Interviewer: The target is a bacterial hydrogenase formation chaperone of the HypC/HybG/HupF family, with this sequence: MCMAIPSQIRSIDGVNATVECFGVSRVVNLMLLPEPAAVGDYVIVQAGGFAMEKLEPADALEALDYFARVLVEP

The starting antibody Fv, numbered sequentially along each chain, is: VH: QVQLVQSGSELKKPGASVRISCKASGYTFTDYIMNWVRQAPGQGLEWMGWILVDTGKPTYAQAFTGRFVFSLDTSVNTAYLQINSLEAGDTAVYYCARFDDDGIPAFAYWGQGTLVTVSS VL: QSALTQPPSASGSPGQSVTISCTGTSSDVGGLDYVSWYQQHPGSAPKLIIYEVSKRPSGVPDRFSGSKSGNTASLTVSGLQAEDEADYYCSSVTYGGVFVFGGGTKLTVL

Computed backbone of the complex, before any changes:
Amino acid sequence: MCMAIPSQIRSIDGVNATVECFGVSRVVNLMLLPEPAAVGDYVIVQAGGFAMEKLEPADALEALDYFARVLVEP
Amino acid sequence: QVQLVQSGSELKKPGASVRISCKASGYTFTDYIMNWVRQAPGQGLEWMGWILVDTGKPTYAQAFTGRFVFSLDTSVNTAYLQINSLEAGDTAVYYCARFDDDGIPAFAYWGQGTLVTVSS
Amino acid sequence: QSALTQPPSASGSPGQSVTISCTGTSSDVGGLDYVSWYQQHPGSAPKLIIYEVSKRPSGVPDRFSGSKSGNTASLTVSGLQAEDEADYYCSSVTYGGVFVFGGGTKLTVL
Repeated sequence: MCMAIPSQIRSIDGVNATVECFGVSRVVNLMLLPEPAAVGDYVIVQAGGFAMEKLEPADALEALDYFARVLVEP
Repeated sequence: QVQLVQSGSELKKPGASVRISCKASGYTFTDYIMNWVRQAPGQGLEWMGWILVDTGKPTYAQAFTGRFVFSLDTSVNTAYLQINSLEAGDTAVYYCARFDDDGIPAFAYWGQGTLVTVSS
Repeated sequence: QSALTQPPSASGSPGQSVTISCTGTSSDVGGLDYVSWYQQHPGSAPKLIIYEVSKRPSGVPDRFSGSKSGNTASLTVSGLQAEDEADYYCSSVTYGGVFVFGGGTKLTVL
């Protein structure tokens, strides 16, 4: 799998955000994002819990649709 | 176990281009960003930026917007640094570097470095 | 740009302690806990010796220690040995993921 699943920001507290991905929430660190983030934005989180990139909504939804199909289709 | 192996030294003339490779092994390549760091002869370290391996999106330090291009070939676990329109001031050792295993923003793994010499 | 200030050199005799300073701003060293230190011997890539201000990677001797106060981070090398002779760089990161290095300190073991 060459693509990480996007996570959606549900709340922000300082440099930390609660994100959700397929119903699973986690806390991630926003400090490395080159752009400001807001609730509702989609981010790519690296294996350390740092958000690294903010995706455009269309790109994020396309990725989530792909992963939803992969997880459901046998 | 984590290894970053870079391509060999290059001797170039001003105005040419060069592409440095950094082949990763010992970990899941797409789980970590790849950083590039420059060190001019006798000088200190200078962060150039990173590329997000899972999307291919580069982020460049301000001094490196323009002639410097980060890219990937994920089929061979390799990151590339291309330098266009080479200038004498581009003479340096170029390193690829990865964050530690827990993703803390510290450069825990380094390539061996690639010397690029730009000489008329 | 070099946003972090280090002394250009430091020295000590075998067995002594040496402290190298790294001064930044409230936007990097003072405001965030992502200060790292790197050791570089001639002809070699840098090696991470301290991260998150004071943590040591596996395999780094405990005679290397780090701390910070205000906008200044410090690397202390105790029990100096000949192999500690190297260049030492600090680094920090700011909001937005901009990494900066200090200018480097050449440590000489007398």

Designer: All structures and binding outcomes here are computed predictions, not laboratory measurements.

Interviewer: What does heavy F99Y do?

Designer: Predicted binding is sharply reduced. In the starting design, our reference, Phe99 of CDR-H3 rests against target Leu32, whereas the mutant has no reliable pose. Tyrosine adds only a hydroxyl, so I infer that this greasy spot lacks the room or the hydrogen-bond partner for it.

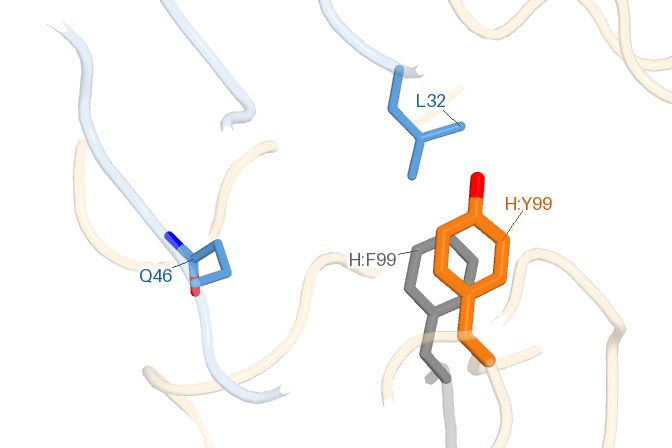
Heavy F99Y near target Leu32 and Gln46, with the old side chain gray, the new one orange and target residues blue. Each close-up shows one of several predicted models, with close polar atoms joined by dashes; the text follows the consensus of the predictions, so the two can differ.

Interviewer: And heavy L52K, in CDR-H2?

Designer: This greatly reduces predicted binding. Heavy Leu52 lies against target Ile44, Met52 and Glu53, and with lysine the complex cannot be placed confidently. Despite the nearby glutamate, burying a charge beside isoleucine and methionine probably costs more than pairing could repay.

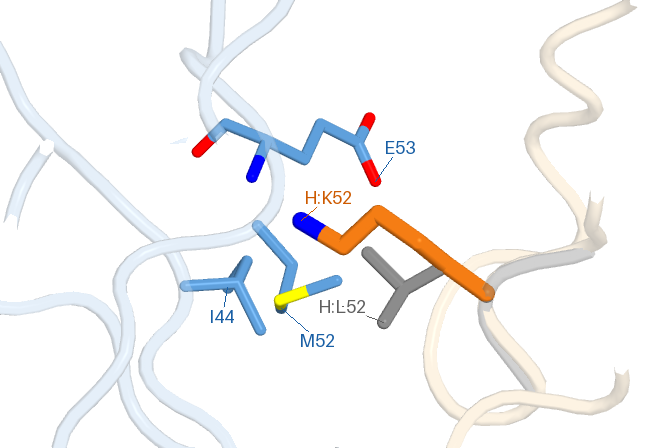
Heavy L52K laid onto the earlier design's pose, with target Ile44, Met52 and Glu53.

Interviewer: How does light Y34K fare?

Designer: Predicted binding is much reduced. Light Tyr34, in CDR-L1, touches target Met31 and Phe50, and an aromatic ring suits both sulfur and another ring. The mutant gives no dependable pose, plausibly because a thin, charged chain cannot replace that flat surface.

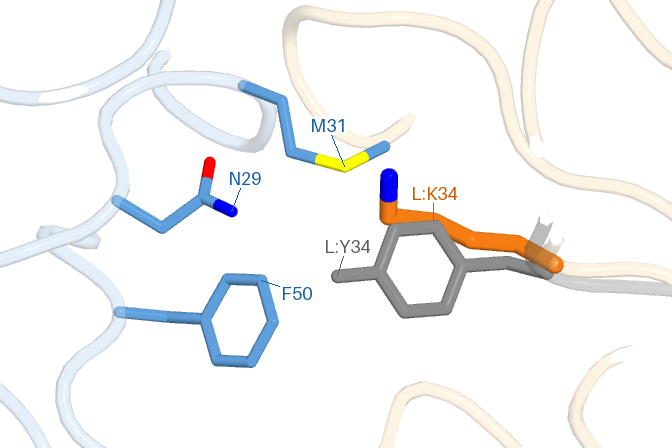
Light Y34K laid onto the earlier design's pose, with target Asn29, Met31 and Phe50.

Interviewer: What about heavy I33E, in CDR-H1?

Designer: It leaves predicted binding essentially unchanged. Glutamate leans on target Met52 as isoleucine does, and heavy Thr55 gains contact with target Ile44. Perhaps the glutamate's carbon stem supplies the packing while its charge stays exposed. With no advantage, the mutation is not kept.

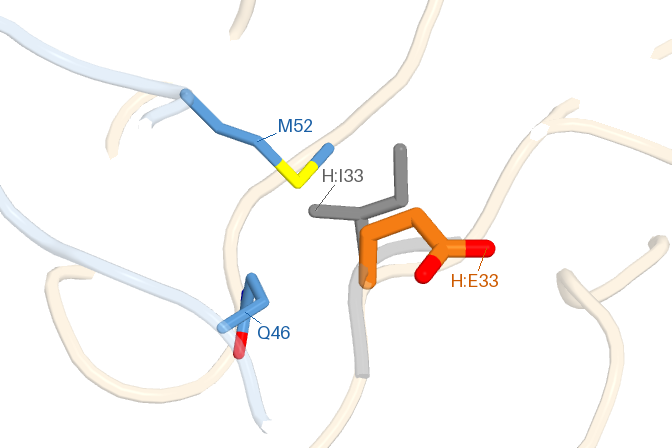
Heavy I33E with target Gln46 and Met52.

Interviewer: What happens with light G96D?

Designer: The result is a large reduction in predicted binding. Light Gly96, in CDR-L3, forms a backbone-to-backbone hydrogen bond with target Met31, but the aspartate mutant has no trustworthy pose. A short, charged side chain may be hard to accommodate where the backbones meet.

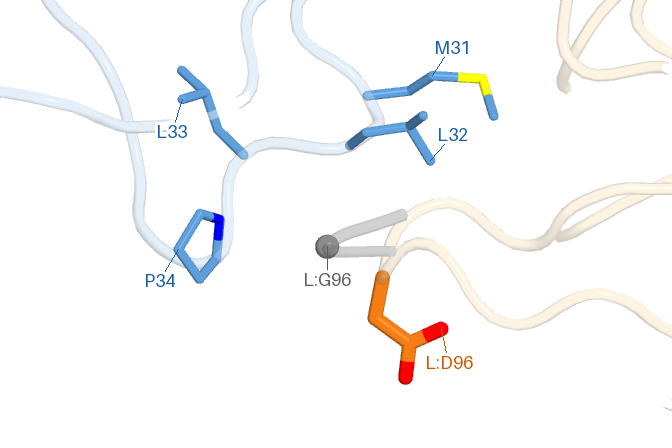
Light G96D beside target Met31, Leu32, Leu33 and Pro34.

Interviewer: Suppose we combine heavy D31E/light V93I.

Designer: Together they reduce predicted binding. Heavy Asp31, in CDR-H1, only grazes target Gln46 and Ala47, while light Val93, in CDR-L3, sits against target Met31. Each mutation adds a carbon, and the pose becomes uncertain. Crowding is possible, but neither mutation can be singled out.

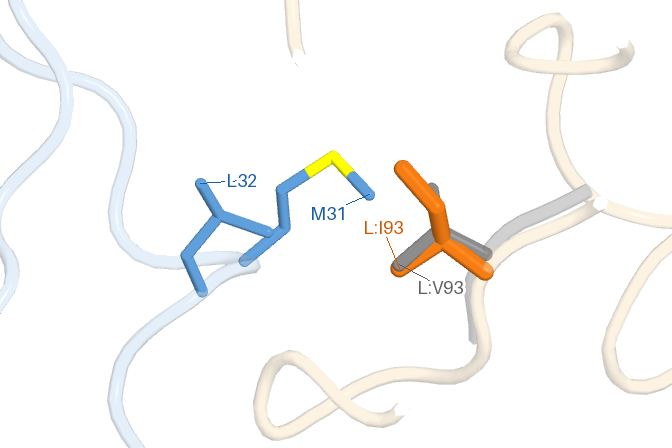
Light V93I with target Met31 and Leu32.

Interviewer: What comes of heavy G103F, in CDR-H3?

Designer: Predicted binding is heavily reduced. Heavy Gly103 just brushes target Gly48 and Phe50, and phenylalanine yields no convincing pose. The ring may not fit, or the loop may need a backbone shape that glycine adopts more easily.

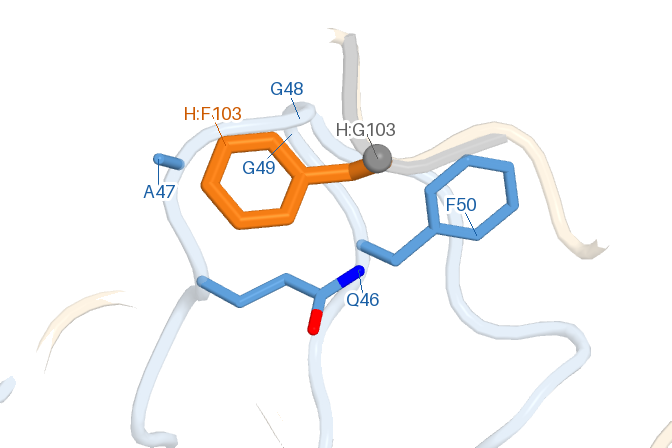
Heavy G103F laid onto the earlier design's pose, with target Gln46, Ala47, Gly48, Gly49 and Phe50.

Interviewer: And the pair heavy I33L/light Y34A?

Designer: That pair reduces predicted binding severely. In the reference, heavy Ile33 meets target Met52 and light Tyr34 meets target Met31 and Phe50; the mutant's contacts cannot be read with confidence. I suspect the missing ring, given the lysine result, but the leucine may contribute too.

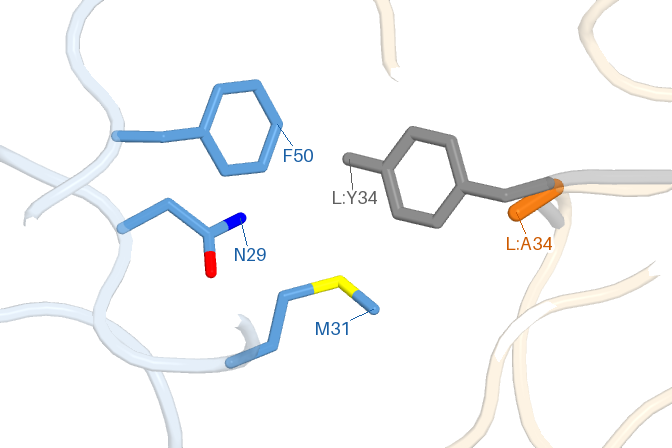
Light Y34A laid onto the earlier design's pose, with target Asn29, Met31 and Phe50.

Interviewer: What does light L32Y do, in CDR-L1?

Designer: Predicted binding is improved. Light Leu32 scarcely reaches target Met31, whereas tyrosine settles against it. The longer, flatter side chain seems to cover more of the methionine, whose polarizable sulfur interacts well with aromatic rings. This mutant becomes the reference.

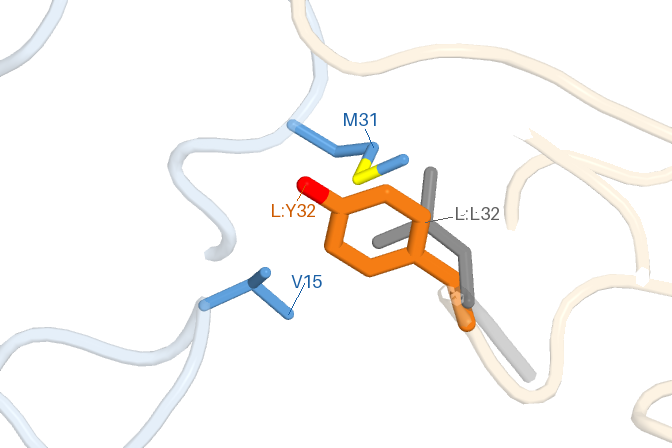
Light L32Y with target Val15 and Met31, the old binder laid onto the new pose.

Interviewer: On that background, how about light G96L?

Designer: Predicted binding is strongly reduced. The reference has the backbone hydrogen bond between light Gly96 and target Met31, while the leucine mutant finds no secure pose. Aspartate's charge therefore seems not to be the only difficulty at this position. The shapes of these two side chains may fit poorly, though the contacts cannot confirm that.

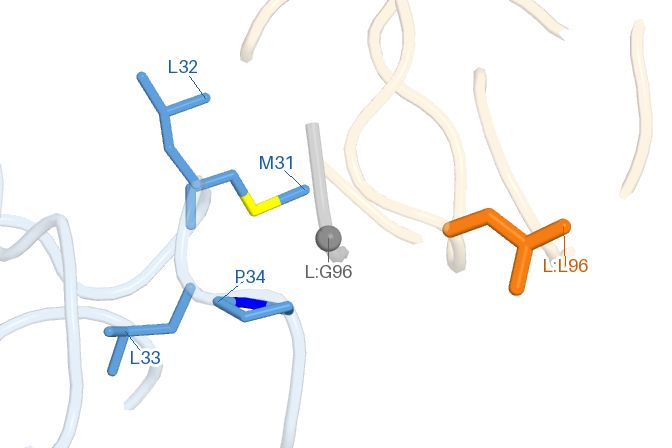
Light G96L laid onto the earlier design's pose, with target Met31, Leu32, Leu33 and Pro34.

Interviewer: And light Y34S?

Designer: Here predicted binding is reduced. In this reference, light Tyr34 hydrogen-bonds to target Asn29 and lies against Met31. Serine keeps the methionine contact but loses the hydrogen bond, presumably because its hydroxyl cannot reach as far. Tyrosine's length and ring both appear useful, and the reference remains the light L32Y design.

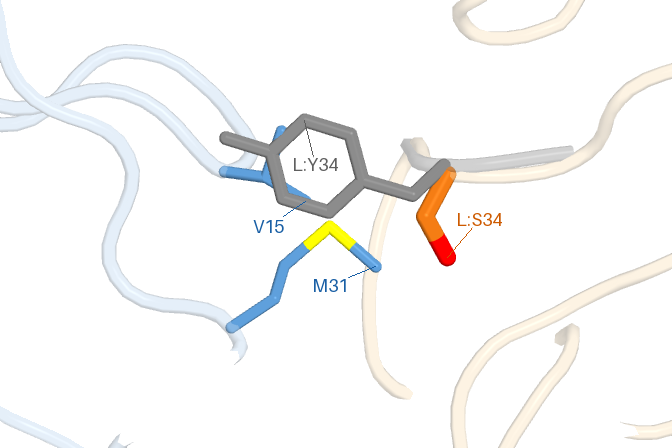
Light Y34S with target Val15 and Met31, the old binder laid onto the new pose.

Interviewer: What about heavy T55R/D101N?

Designer: The pair improves predicted binding. Heavy Thr55, in CDR-H2, hydrogen-bonds to target Glu53 in the starting design but has no consistent contact in the current reference. Arginine, long and positively charged, forms a salt bridge with that glutamate. In CDR-H3, heavy Asp101 has no stable contact, and asparagine only skims target Gly48. Heavy Asp31 also gains a backbone-to-backbone hydrogen bond with target Gly48. The salt bridge is an attractive explanation, but removing a negative charge near an acidic target could help too, so the credit cannot be divided. Both mutations enter the reference.

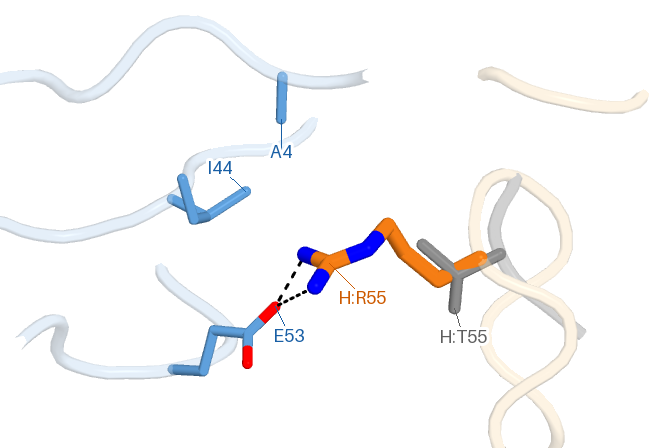
Heavy T55R with target Ala4, Ile44 and Glu53.

Interviewer: What is the outcome for light G96F?

Designer: Predicted binding is about the same. Phenylalanine preserves glycine's backbone hydrogen bond with target Met31 and spreads over target Pro34, Glu35 and Pro36. Heavy Leu52 and Lys57 gain contact with target Glu53, and heavy Thr59 with Pro34. Meanwhile heavy Asp31 loses target Ala47 and its bond to Gly48, and heavy Tyr32 loses Gly48 as well, so gains and losses may cancel. Glycine is evidently not essential. A flat ring may suit the prolines better than aspartate or leucine does, although the background also differs. The reference keeps glycine.

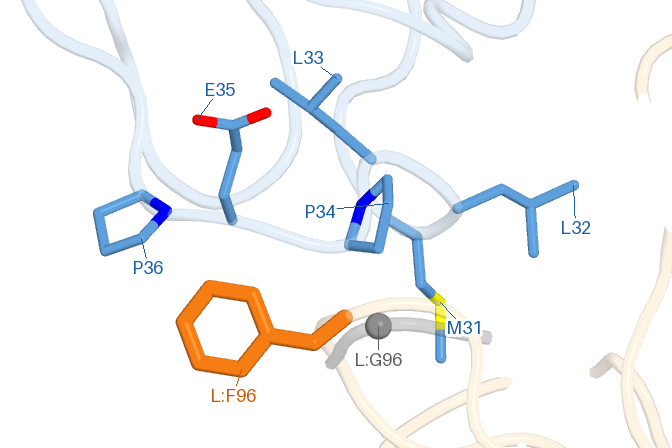
Light G96F with target Met31, Leu32, Leu33, Pro34, Glu35 and Pro36.

Interviewer: And light T94R, also in CDR-L3?

Designer: With that mutation, predicted binding is improved. Threonine and arginine both make only marginal contact with target Met31, so local packing does not explain it. Elsewhere, heavy Lys57 gains a salt bridge with target Glu35, and it and heavy Leu52 move against target Glu53. Heavy Asp31 and Tyr32 give up their contacts around target Ala47 and Gly48, including the backbone bond. The arginine may act indirectly, through loop shape or overall charge. This is the new reference.

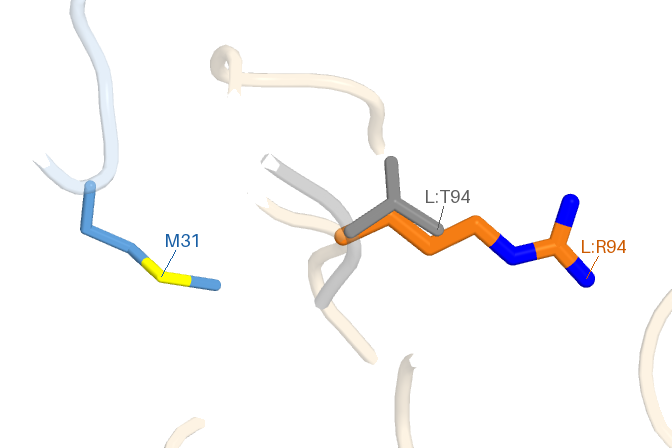
Light T94R with target Met31.

Interviewer: How does heavy D102G turn out?

Designer: Predicted binding is effectively unchanged. Aspartate or glycine, this CDR-H3 residue stays at the fringe of target Ala47 and Gly48, though heavy Arg55 loses a hydrogen bond to the backbone of target Cys2. The aspartate side chain seems to matter little, and removing a negative charge is not automatically helpful. The mutation is left out.

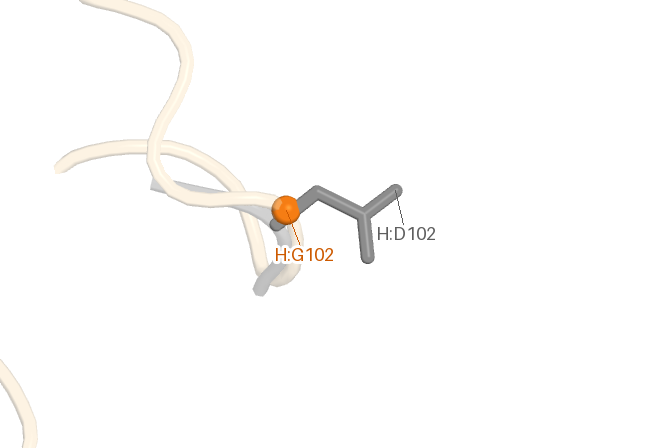
Heavy D102G, with no target residue close enough to be drawn.

Interviewer: Which design is best overall?

Designer: The one carrying heavy T55R/D101N and light L32Y/T94R. Its predicted binding is greatly improved over the start, and its modelled interface is confident. Its sequence is: VH: QVQLVQSGSELKKPGASVRISCKASGYTFTDYIMNWVRQAPGQGLEWMGWILVDRGKPTYAQAFTGRFVFSLDTSVNTAYLQINSLEAGDTAVYYCARFDNDGIPAFAYWGQGTLVTVSS VL: QSALTQPPSASGSPGQSVTISCTGTSSDVGGYDYVSWYQQHPGSAPKLIIYEVSKRPSGVPDRFSGSKSGNTASLTVSGLQAEDEADYYCSSVRYGGVFVFGGGTKLTVL

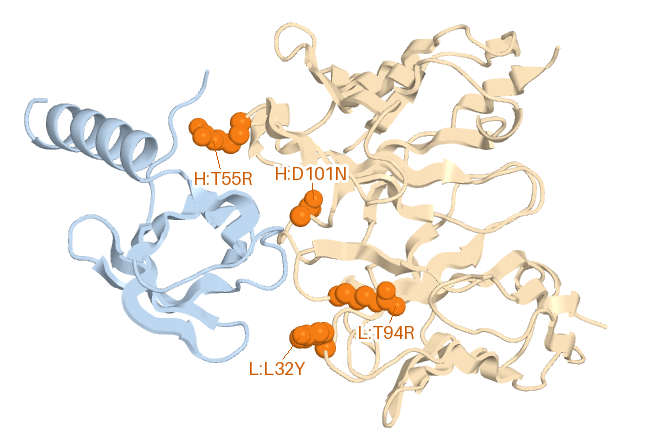
The whole final complex, with the target pale blue, the binder pale orange and side chains that differ from the start as orange spheres.

Interviewer: So what does this target want from a binder?

Designer: The predictions favor aromatic and nonpolar cover around target Met31. Light Tyr32, Tyr34, Val93 and Tyr95 surround it, with Tyr32 and Tyr95 also reaching target Val15, and Tyr34 touching target Phe50 and hydrogen-bonding to Asn29. The backbones of light Gly96 and Gly97 bond to the methionine's backbone. Target Leu32, Phe50 and Met52 likewise suit hydrophobic partners, supplied by heavy Trp50, Leu52, Phe99, Pro105 and Ile33, though the last tolerates glutamate.

Beside that core, the predictions favor long, positive side chains: heavy Arg55 pairs with target Glu53 and heavy Lys57 with target Glu35, while heavy Asp54 adds a hydrogen bond to target Gln46. They also prefer arginine at light 94, for less clear reasons. They argue against a hydroxyl on heavy Phe99, lysine at heavy 52, a bulky ring at heavy 103, giving up light Tyr34, and aspartate or leucine at light 96.